# Substitutions in a nanobody designed against a cyclodeaminase/cyclohydrolase family protein

The target was a cyclodeaminase/cyclohydrolase family protein from Bacillota.

Target sequence: MMLLDLTVREFLEELGSDSAVPGGGSASALAGAAAGSLVQMVARISTRKEENPHLKGAQEKAAALTDRLSDLIQRDADAFAKVMQAFRLPKGTPEEKAARSRAIEAAYHEAAAVPLEVMEIGVEMLALAEVVAEHGIASAISDACVASQLSWAAVQGAAYNVRINLPGIKDEEFVQQAQSRMEELLYAADESKLVVEKCLCQRTEAR

Starting nanobody, numbered sequentially along the chain: EVQLVESGGGLVQAGGSLRLSCVASGIISNMYSAAWYRQPPGNERDWVATIVRVVTLLADSVKGRFTVSRDNAKNTLYLQMNSLEPEDTATYYCWDRRRRIWGQGTLVTVSS

Backbone model:
Amino acid sequence: MMLLDLTVREFLEELGSDSAVPGGGSASALAGAAAGSLVQMVARISTRKEENPHLKGAQEKAAALTDRLSDLIQRDADAFAKVMQAFRLPKGTPEEKAARSRAIEAAYHEAAAVPLEVMEIGVEMLALAEVVAEHGIASAISDACVASQLSWAAVQGAAYNVRINLPGIKDEEFVQQAQSRMEELLYAADESKLVVEKCLCQRTEAR
Amino acid sequence: EVQLVESGGGLVQAGGSLRLSCVASGIISNMYSAAWYRQPPGNERDWVATIVRVVTLLADSVKGRFTVSRDNAKNTLYLQMNSLEPEDTATYYCWDRRRRIWGQGTLVTVSS
């Protein structure tokens, strides 16, 4: 099933069903993609009448990150399916057991790597939300704030999916690096979100 | 008191390269949100580059020629300027976006 071919209604129905996929990882990637669309919208409406050199690059980067997050919606579901498939592999001979073990390890690596990539992109999107909050037109500040909140939620939500898959990985160096990187990304996300909130406060104090 | 100190400016021939540095004195925290501006002689200050964490943005006039980066351990912001043109002649300023402070500037002169 190609999740990006669903209507919003159909996707929400699948997400809320008893199906194994899509799940919270796909939902986190979707939140990040929605944030990226809002960043692009703020940049576009802010430059409709006048060029603003600060915003052109932000628009372009947000578009590329949105495409990557959109792909991650499907990749999250596919990675989970591969974990389930690996557990169903034959284990009747020593050769089969070894192949199954390698398949399980590889599948867990991917299942952790996908949400970690969502977290990486989410922090980049939060930084772009800072840019459009600063340089965008005042009437779009609420959309920049929503983009910030959705990007933050994508980072936070994807972190749970990283955590749940790490115990299945025997590569201790990878697990330590992923845990350390996840902590850095969570800290960065919190900092960037606060910056956007400060921009909203400053723009609304005159009222 | 926090001060930003730029360095690395000077005279360079067209086609040459320079690397500018901006060090934040009086603080230990990194400048994760910062920018470079330049002021050509007799003109207004123009935006050159912004860095927010790992995201970098460049003005169209410098894309492909300039790179902005940061060394967190040294609390230093860099601007690598390649393929310099006489139009790049300006005083270059570092701007800490969060603290809203400017550096003193460093002059870059590109001769034809």

All structures and effects on binding were predicted by computation, and none was measured experimentally.

1. When Tyr32→Phe + Ser33→Ala was introduced, the predicted complex was far weaker. These CDR1 residues had both grazed target Glu130, and Tyr32 also brushed target Glu191 and Val195. Both lost a hydroxyl that might have suited this acidic patch, but the variant could not be placed reliably, and the starting design was retained.

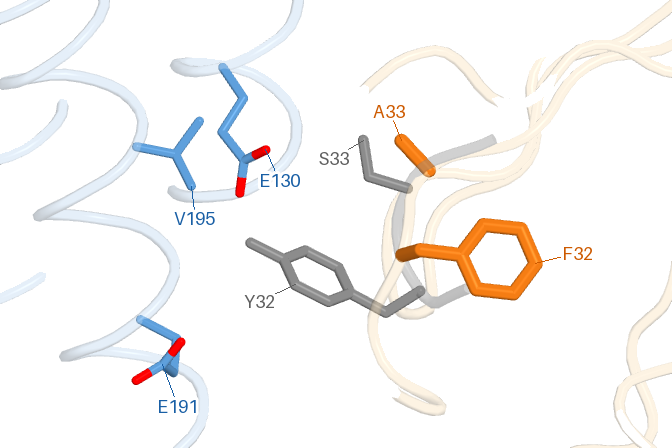
Tyr32→Phe + Ser33→Ala, with old side chains in gray, new ones in orange, and target Glu130, Glu191 and Val195 in blue. Only one of the repeated predictions is pictured each time, with dashes for its possible hydrogen bonds; the text follows the consensus of the predictions, so the two can differ.

2. Weaker binding was computed for Thr50→Ala + Val55→Ile, and the pair was discarded. In CDR2, Ala50 gave up a marginal contact with target His54, while Ile55 rested on target Glu124, Ala127 and Leu128 as valine had. Nearby, binder Arg53 shifted toward target Ala127 and Glu130 and lost its salt bridge to Glu191, which may explain the decline.

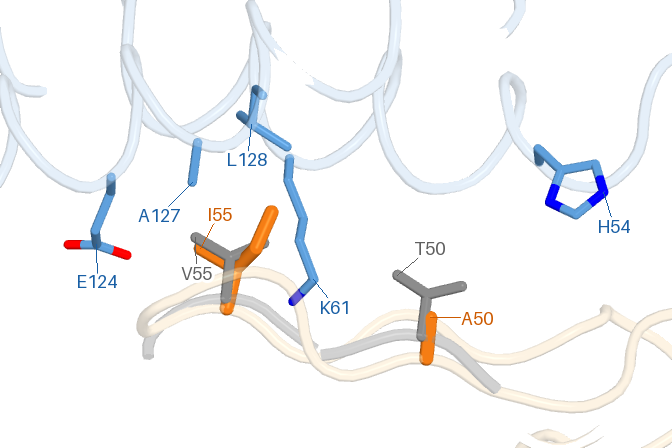
Thr50→Ala + Val55→Ile, with target His54, Glu124, Ala127 and Leu128.

3. Grafting Val55→Asp + Arg98→Ser onto the starting design greatly loosened its predicted grip, and no dependable binding mode emerged. Aspartate would bring a negative charge against target Glu124 and the nonpolar Ala127 and Leu128, a probable mismatch. Serine also removed a positive charge at the fringe of target Glu191.

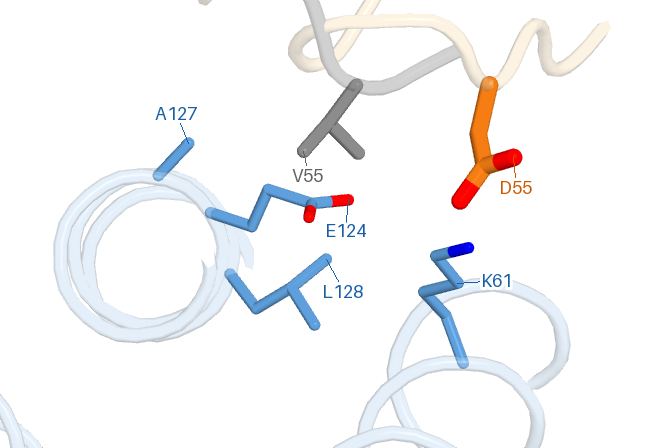
Val55→Asp, with target Lys61, Glu124, Ala127 and Leu128.

4. As far as predicted binding went, Tyr32→His + Ser33→Gly was detrimental. The light contacts of these positions around target Glu130 disappeared. Binder Tyr37 gained a hydrogen bond to target His54, and binder Arg53 left target Ala188 and gained a salt bridge to Glu130, but these gains apparently did not compensate.

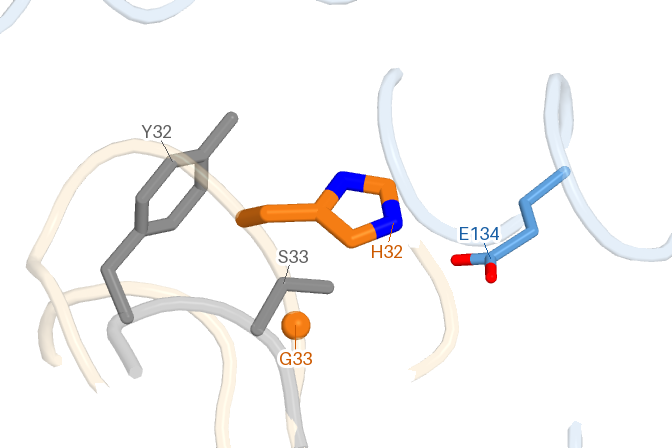
Tyr32→His + Ser33→Gly, with target Glu134 and the old binder laid onto the new pose.

5. With Val55→Asp + Arg97→Tyr, the modelled complex was far weaker and its geometry uncertain. Aspartate again replaced a valine that had lain against target Glu124, while tyrosine removed the charge that had paired with target Glu134. The resemblance to step 3 cast suspicion on Asp55 without isolating it, and the starting design remained in place.

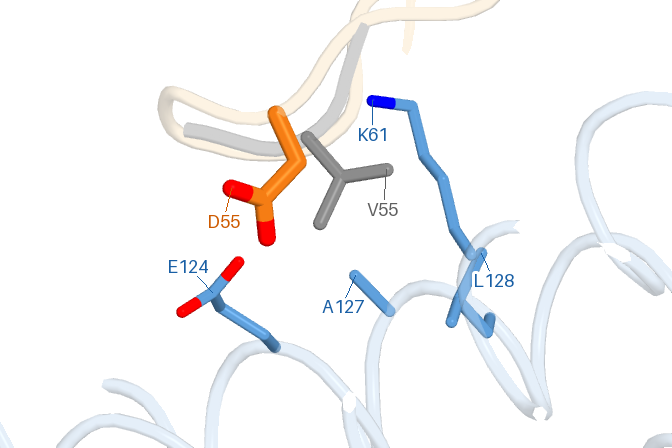
Val55→Asp laid onto the earlier design's pose, with target Lys61, Glu124, Ala127 and Leu128.

6. Tighter binding was computed for Ser33→Trp + Arg98→Tyr. Where serine had scarcely reached target Glu130, the broad indole of Trp33 lay across Glu130, Val131 and Glu134, plausibly burying more of that helix. Tyr98 made no persistent contact, whereas arginine had brushed target Glu191. Binder Arg53 left target Ala188 but gained contact with Ser192 and a salt bridge to Glu130. Both substitutions were carried forward.

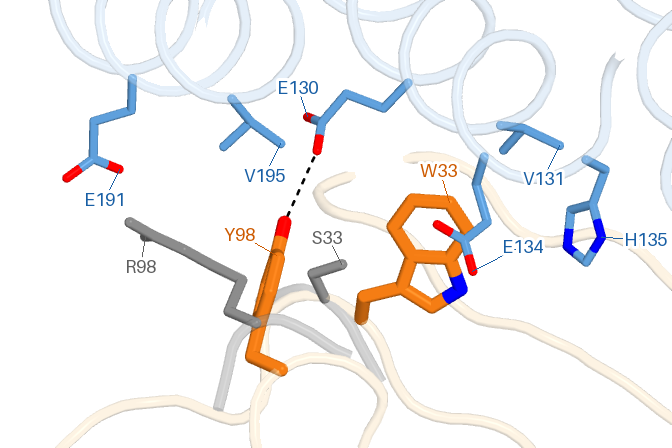
Ser33→Trp + Arg98→Tyr, with target Glu130, Val131, Glu134, His135, Glu191 and Val195.

7. Adding Ile28→Thr + Val54→Ser to the best design so far improved its predicted grip, and both were kept. Position 28 had no lasting contact before or after, and Ser54 touched target Glu124 less than valine had. The benefit may have been indirect: binder Arg53 gained a hydrogen bond to target Ser192, binder Tyr98 settled on target Val195, and binder Asp60 no longer lay close to the like-charged target Glu60.

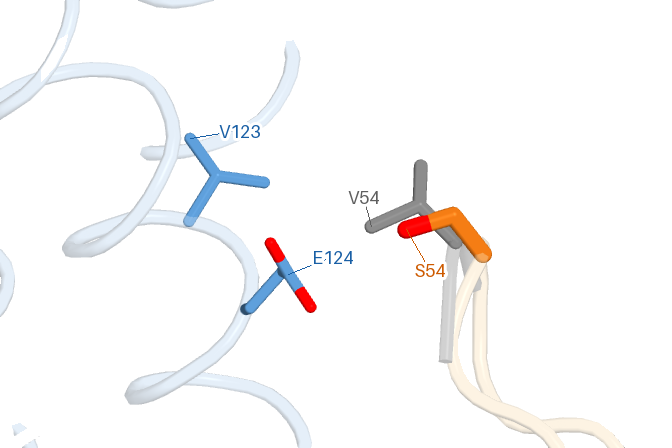
Val54→Ser, with target Val123 and Glu124.

8. For predicted binding, Ala34→Met + Arg100→Lys was beneficial. Neither position engaged the target consistently in either form, so the contacts did not explain the gain. The pair joined the best design so far.

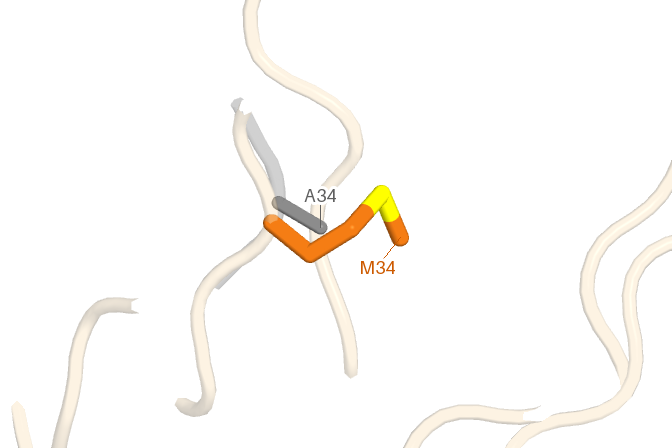
Ala34→Met, with no target residue near enough to be drawn.

9. When Ser29→Gly + Arg97→Glu was introduced, predicted binding was little different, and the pair was not adopted. Position 29 stayed out of steady contact, while Glu97 replaced the CDR3 salt bridge to target Glu134 with neighbouring negative charges. Binder Tyr32 switched its hydrogen bonding from target Glu130 and Ser192 to Glu191, and binder Thr50 bonded to target His54. Either the bridge contributed little or these adjustments offset its loss.

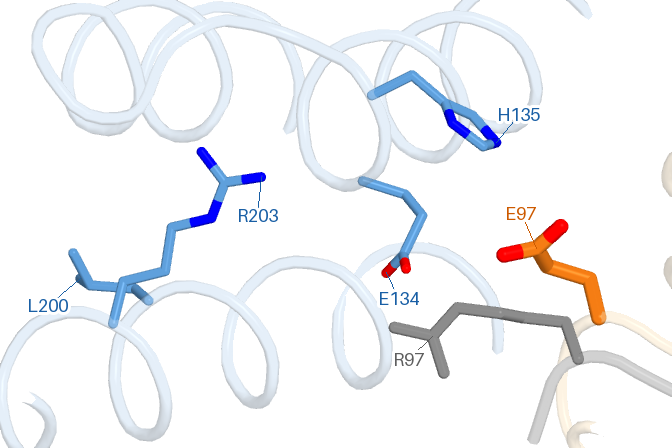
Arg97→Glu, with target Glu134, His135, Leu200 and Arg203.

10. Much weaker binding was computed for Tyr32→Phe + Thr50→Ile, with no trustworthy placement. In the best design so far, Tyr32 hydrogen-bonded to target Glu130 and Ser192, which phenylalanine cannot do. A nonpolar ring beside these polar groups may have been costly, although the bulkier Ile50 near target His54 could also have been responsible.

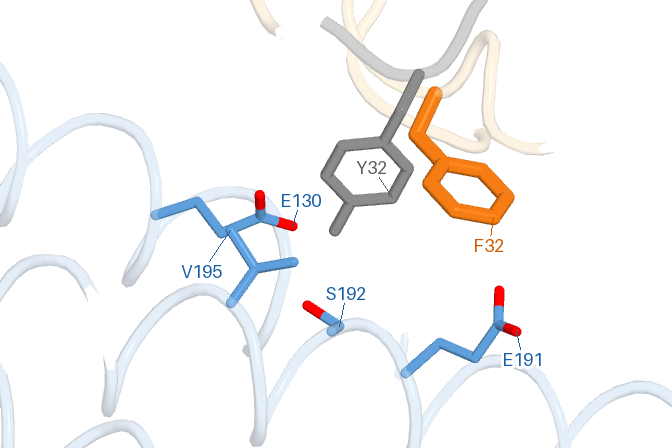
Tyr32→Phe, with target Glu130, Glu191, Ser192 and Val195.

11. Grafting Arg53→Leu + Leu57→Met onto the best design so far sharply loosened its modelled grip and changed its pose. Arg53 had rested on target Ala188, paired with Glu191 and hydrogen-bonded to Ser192; Leu53 instead lay against target Glu120, Val123 and Glu124. Leu57 had nestled among target Gly57, Ala58, Lys61 and Val131, whereas Met57 only skimmed Ala127, Leu128 and Val131. A polar and a hydrophobic anchor seemed to have been lost together.

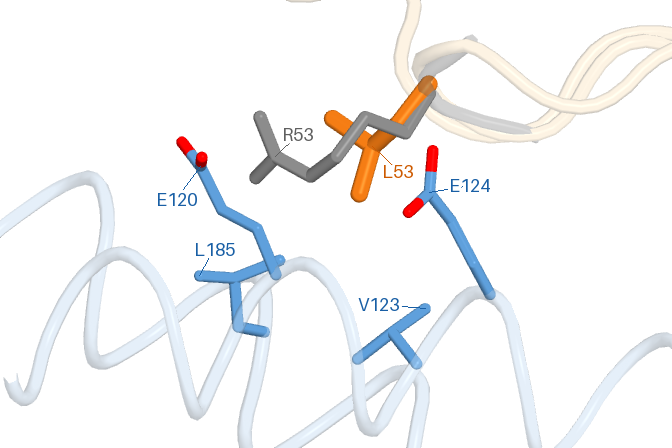
Arg53→Leu, with target Glu120, Val123, Glu124 and Leu185 and the old binder laid onto the new pose.

12. In terms of expected binding, Arg53→Pro + Leu57→Val was strongly detrimental, and no reliable complex was obtained. Proline cannot reproduce arginine's bonds to target Glu191 and Ser192 and may have distorted CDR2. The shorter valine would probably fill less of the space between target Ala58 and Val131.

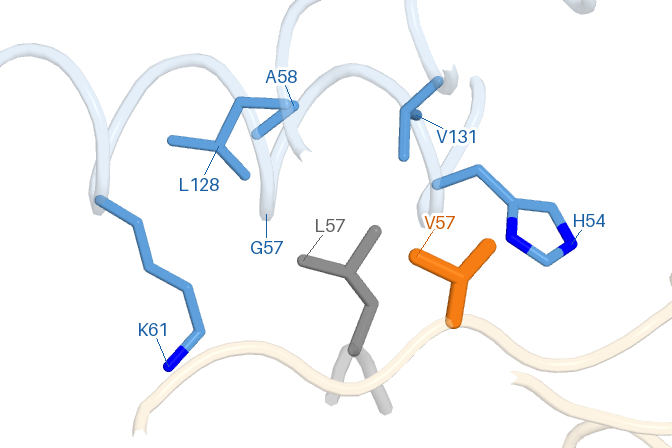
Leu57→Val, with target His54, Gly57, Ala58, Lys61, Leu128 and Val131.

13. With Ser29→Gly + Thr56→Leu, the predicted complex was about as tight as before, and neither substitution was retained. Position 29 still made no steady contact, and Leu56 merely grazed target Lys61, as threonine had. The added hydrophobic surface apparently found little to cover.

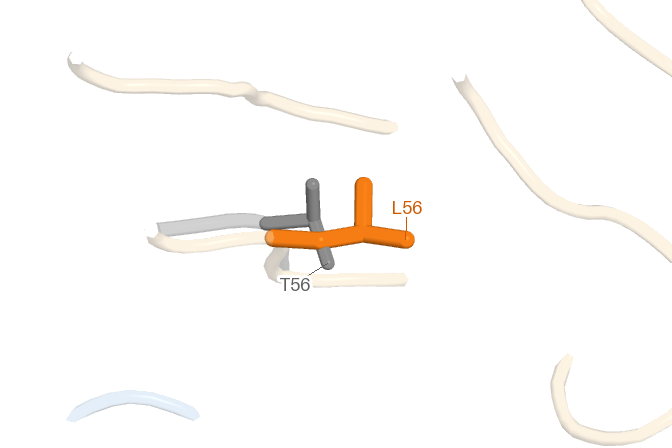
Thr56→Leu, with no target residue near enough to be drawn.

14. Essentially unaltered binding was computed for Tyr32→Glu + Arg97→Asp, which was not carried forward. Glu32 lost tyrosine's contacts with target Glu130, Ser192 and Val195, and Asp97 placed a like charge beside target Glu134. Binder Arg53 gave up target Ala188 and Ser192 but gained a salt bridge to Glu130, perhaps in compensation. Tyr32 was therefore dispensable in this combination, so its lost hydrogen bonds alone seemed insufficient to explain step 10.

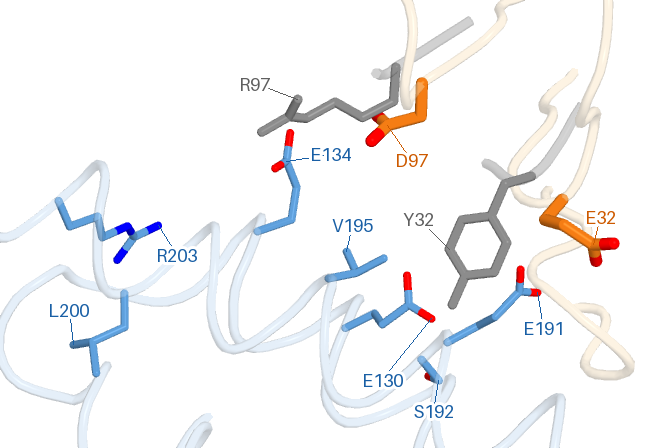
Tyr32→Glu + Arg97→Asp, with target Glu130, Glu134, Glu191, Ser192 and Val195.

15. Adding Arg53→Tyr + Val55→Lys to the best design so far greatly weakened its predicted hold and left its position unresolved. Tyrosine could not form the salt bridge to target Glu191. Lysine might have complemented target Glu124, but its long, charged side chain probably suited Ala127 and Leu128 less well than valine did.

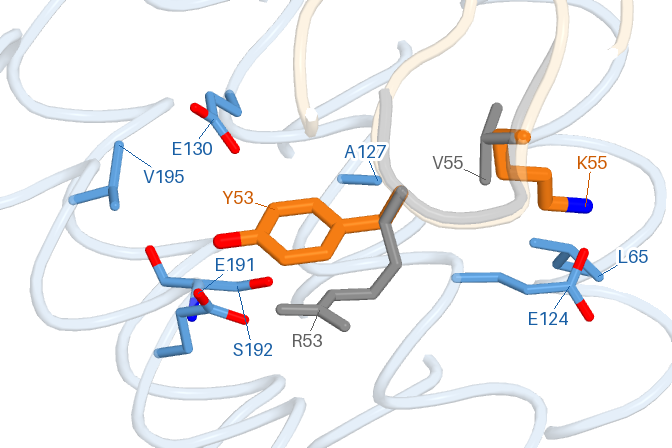
Arg53→Tyr + Val55→Lys laid onto the earlier design's pose, with target Glu124, Ala127, Glu130, Glu191 and Ser192.

16. As far as computed binding went, Thr50→Gln + Arg53→Gly was severely detrimental, and no credible pose was found. Glycine removed the whole side chain that had reached target Ala188, Glu191 and Ser192. Thr50 had only brushed target His54, although crowding by the longer glutamine could not be excluded.

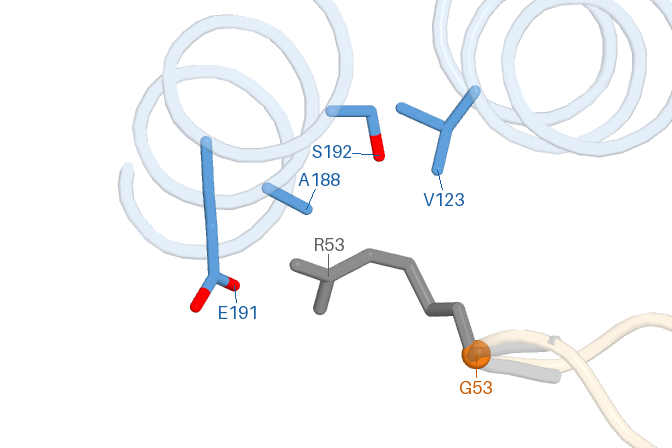
Arg53→Gly laid onto the earlier design's pose, with target Val123, Ala188, Glu191 and Ser192.

17. When Arg53→Gly + Tyr98→Ile was introduced, the predicted complex was far weaker and differently arranged. Gly53 lacked arginine's bonds and hardly met target Glu124. Tyr98 had hydrogen-bonded to target Glu130 and covered Val195 and Cys199, whereas Ile98 sat against target Tyr187 and Ala188. Removing two long side chains with polar tips may have released the nanobody from its earlier position.

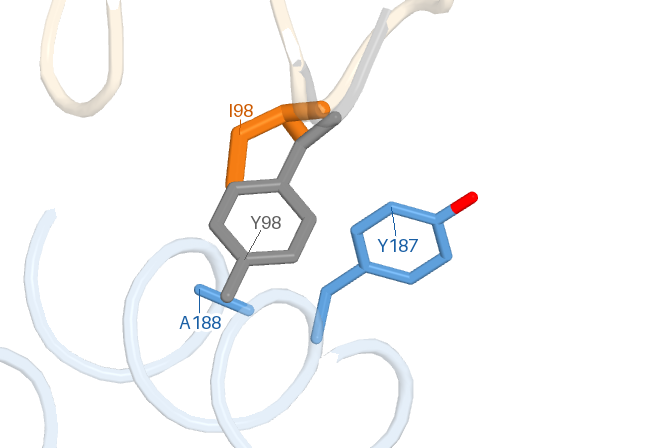
Tyr98→Ile, with target Tyr187 and Ala188 and the old binder laid onto the new pose.

The best design overall was that of step 8, carrying Ile28→Thr + Ser33→Trp + Ala34→Met + Val54→Ser + Arg98→Tyr + Arg100→Lys. It was predicted to bind far better than the starting nanobody, and its interface was modelled with confidence.

Final sequence: EVQLVESGGGLVQAGGSLRLSCVASGITSNMYWMAWYRQPPGNERDWVATIVRSVTLLADSVKGRFTVSRDNAKNTLYLQMNSLEPEDTATYYCWDRYRKIWGQGTLVTVSS

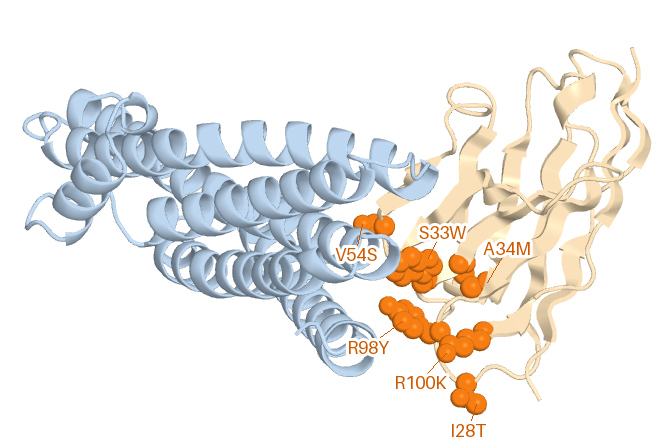
The final complex, with the target in pale blue, the binder in pale orange and the side chains that differ from the start as orange spheres.

Against this helical, glutamate-rich surface, the predictions favored a CDR2 with arginine at position 53 to engage target Glu191 and Ser192, a compact nonpolar valine at 55 against target Ala127 and Leu128, and leucine at 57 between target Ala58 and Val131. They also favored a design with aromatic side chains around target Glu130: binder Trp33 extended over target Val131 and Glu134, while binder Tyr32 and Tyr98 combined hydrogen bonds with cover for target Val195. In the framework, which was never varied, Trp47 lay against target Pro53 and His54, and Asp60 and Lys63 paired with target Lys56 and Glu60, respectively.

The predictions disfavored every variant that replaced binder Arg53, put a charge at position 55 or placed phenylalanine at 32. They tolerated glycine at 29, leucine at 56, an acidic residue at 97, and glutamate at 32 alongside Asp97. Because the substitutions always came in pairs, each of these preferences remains an inference.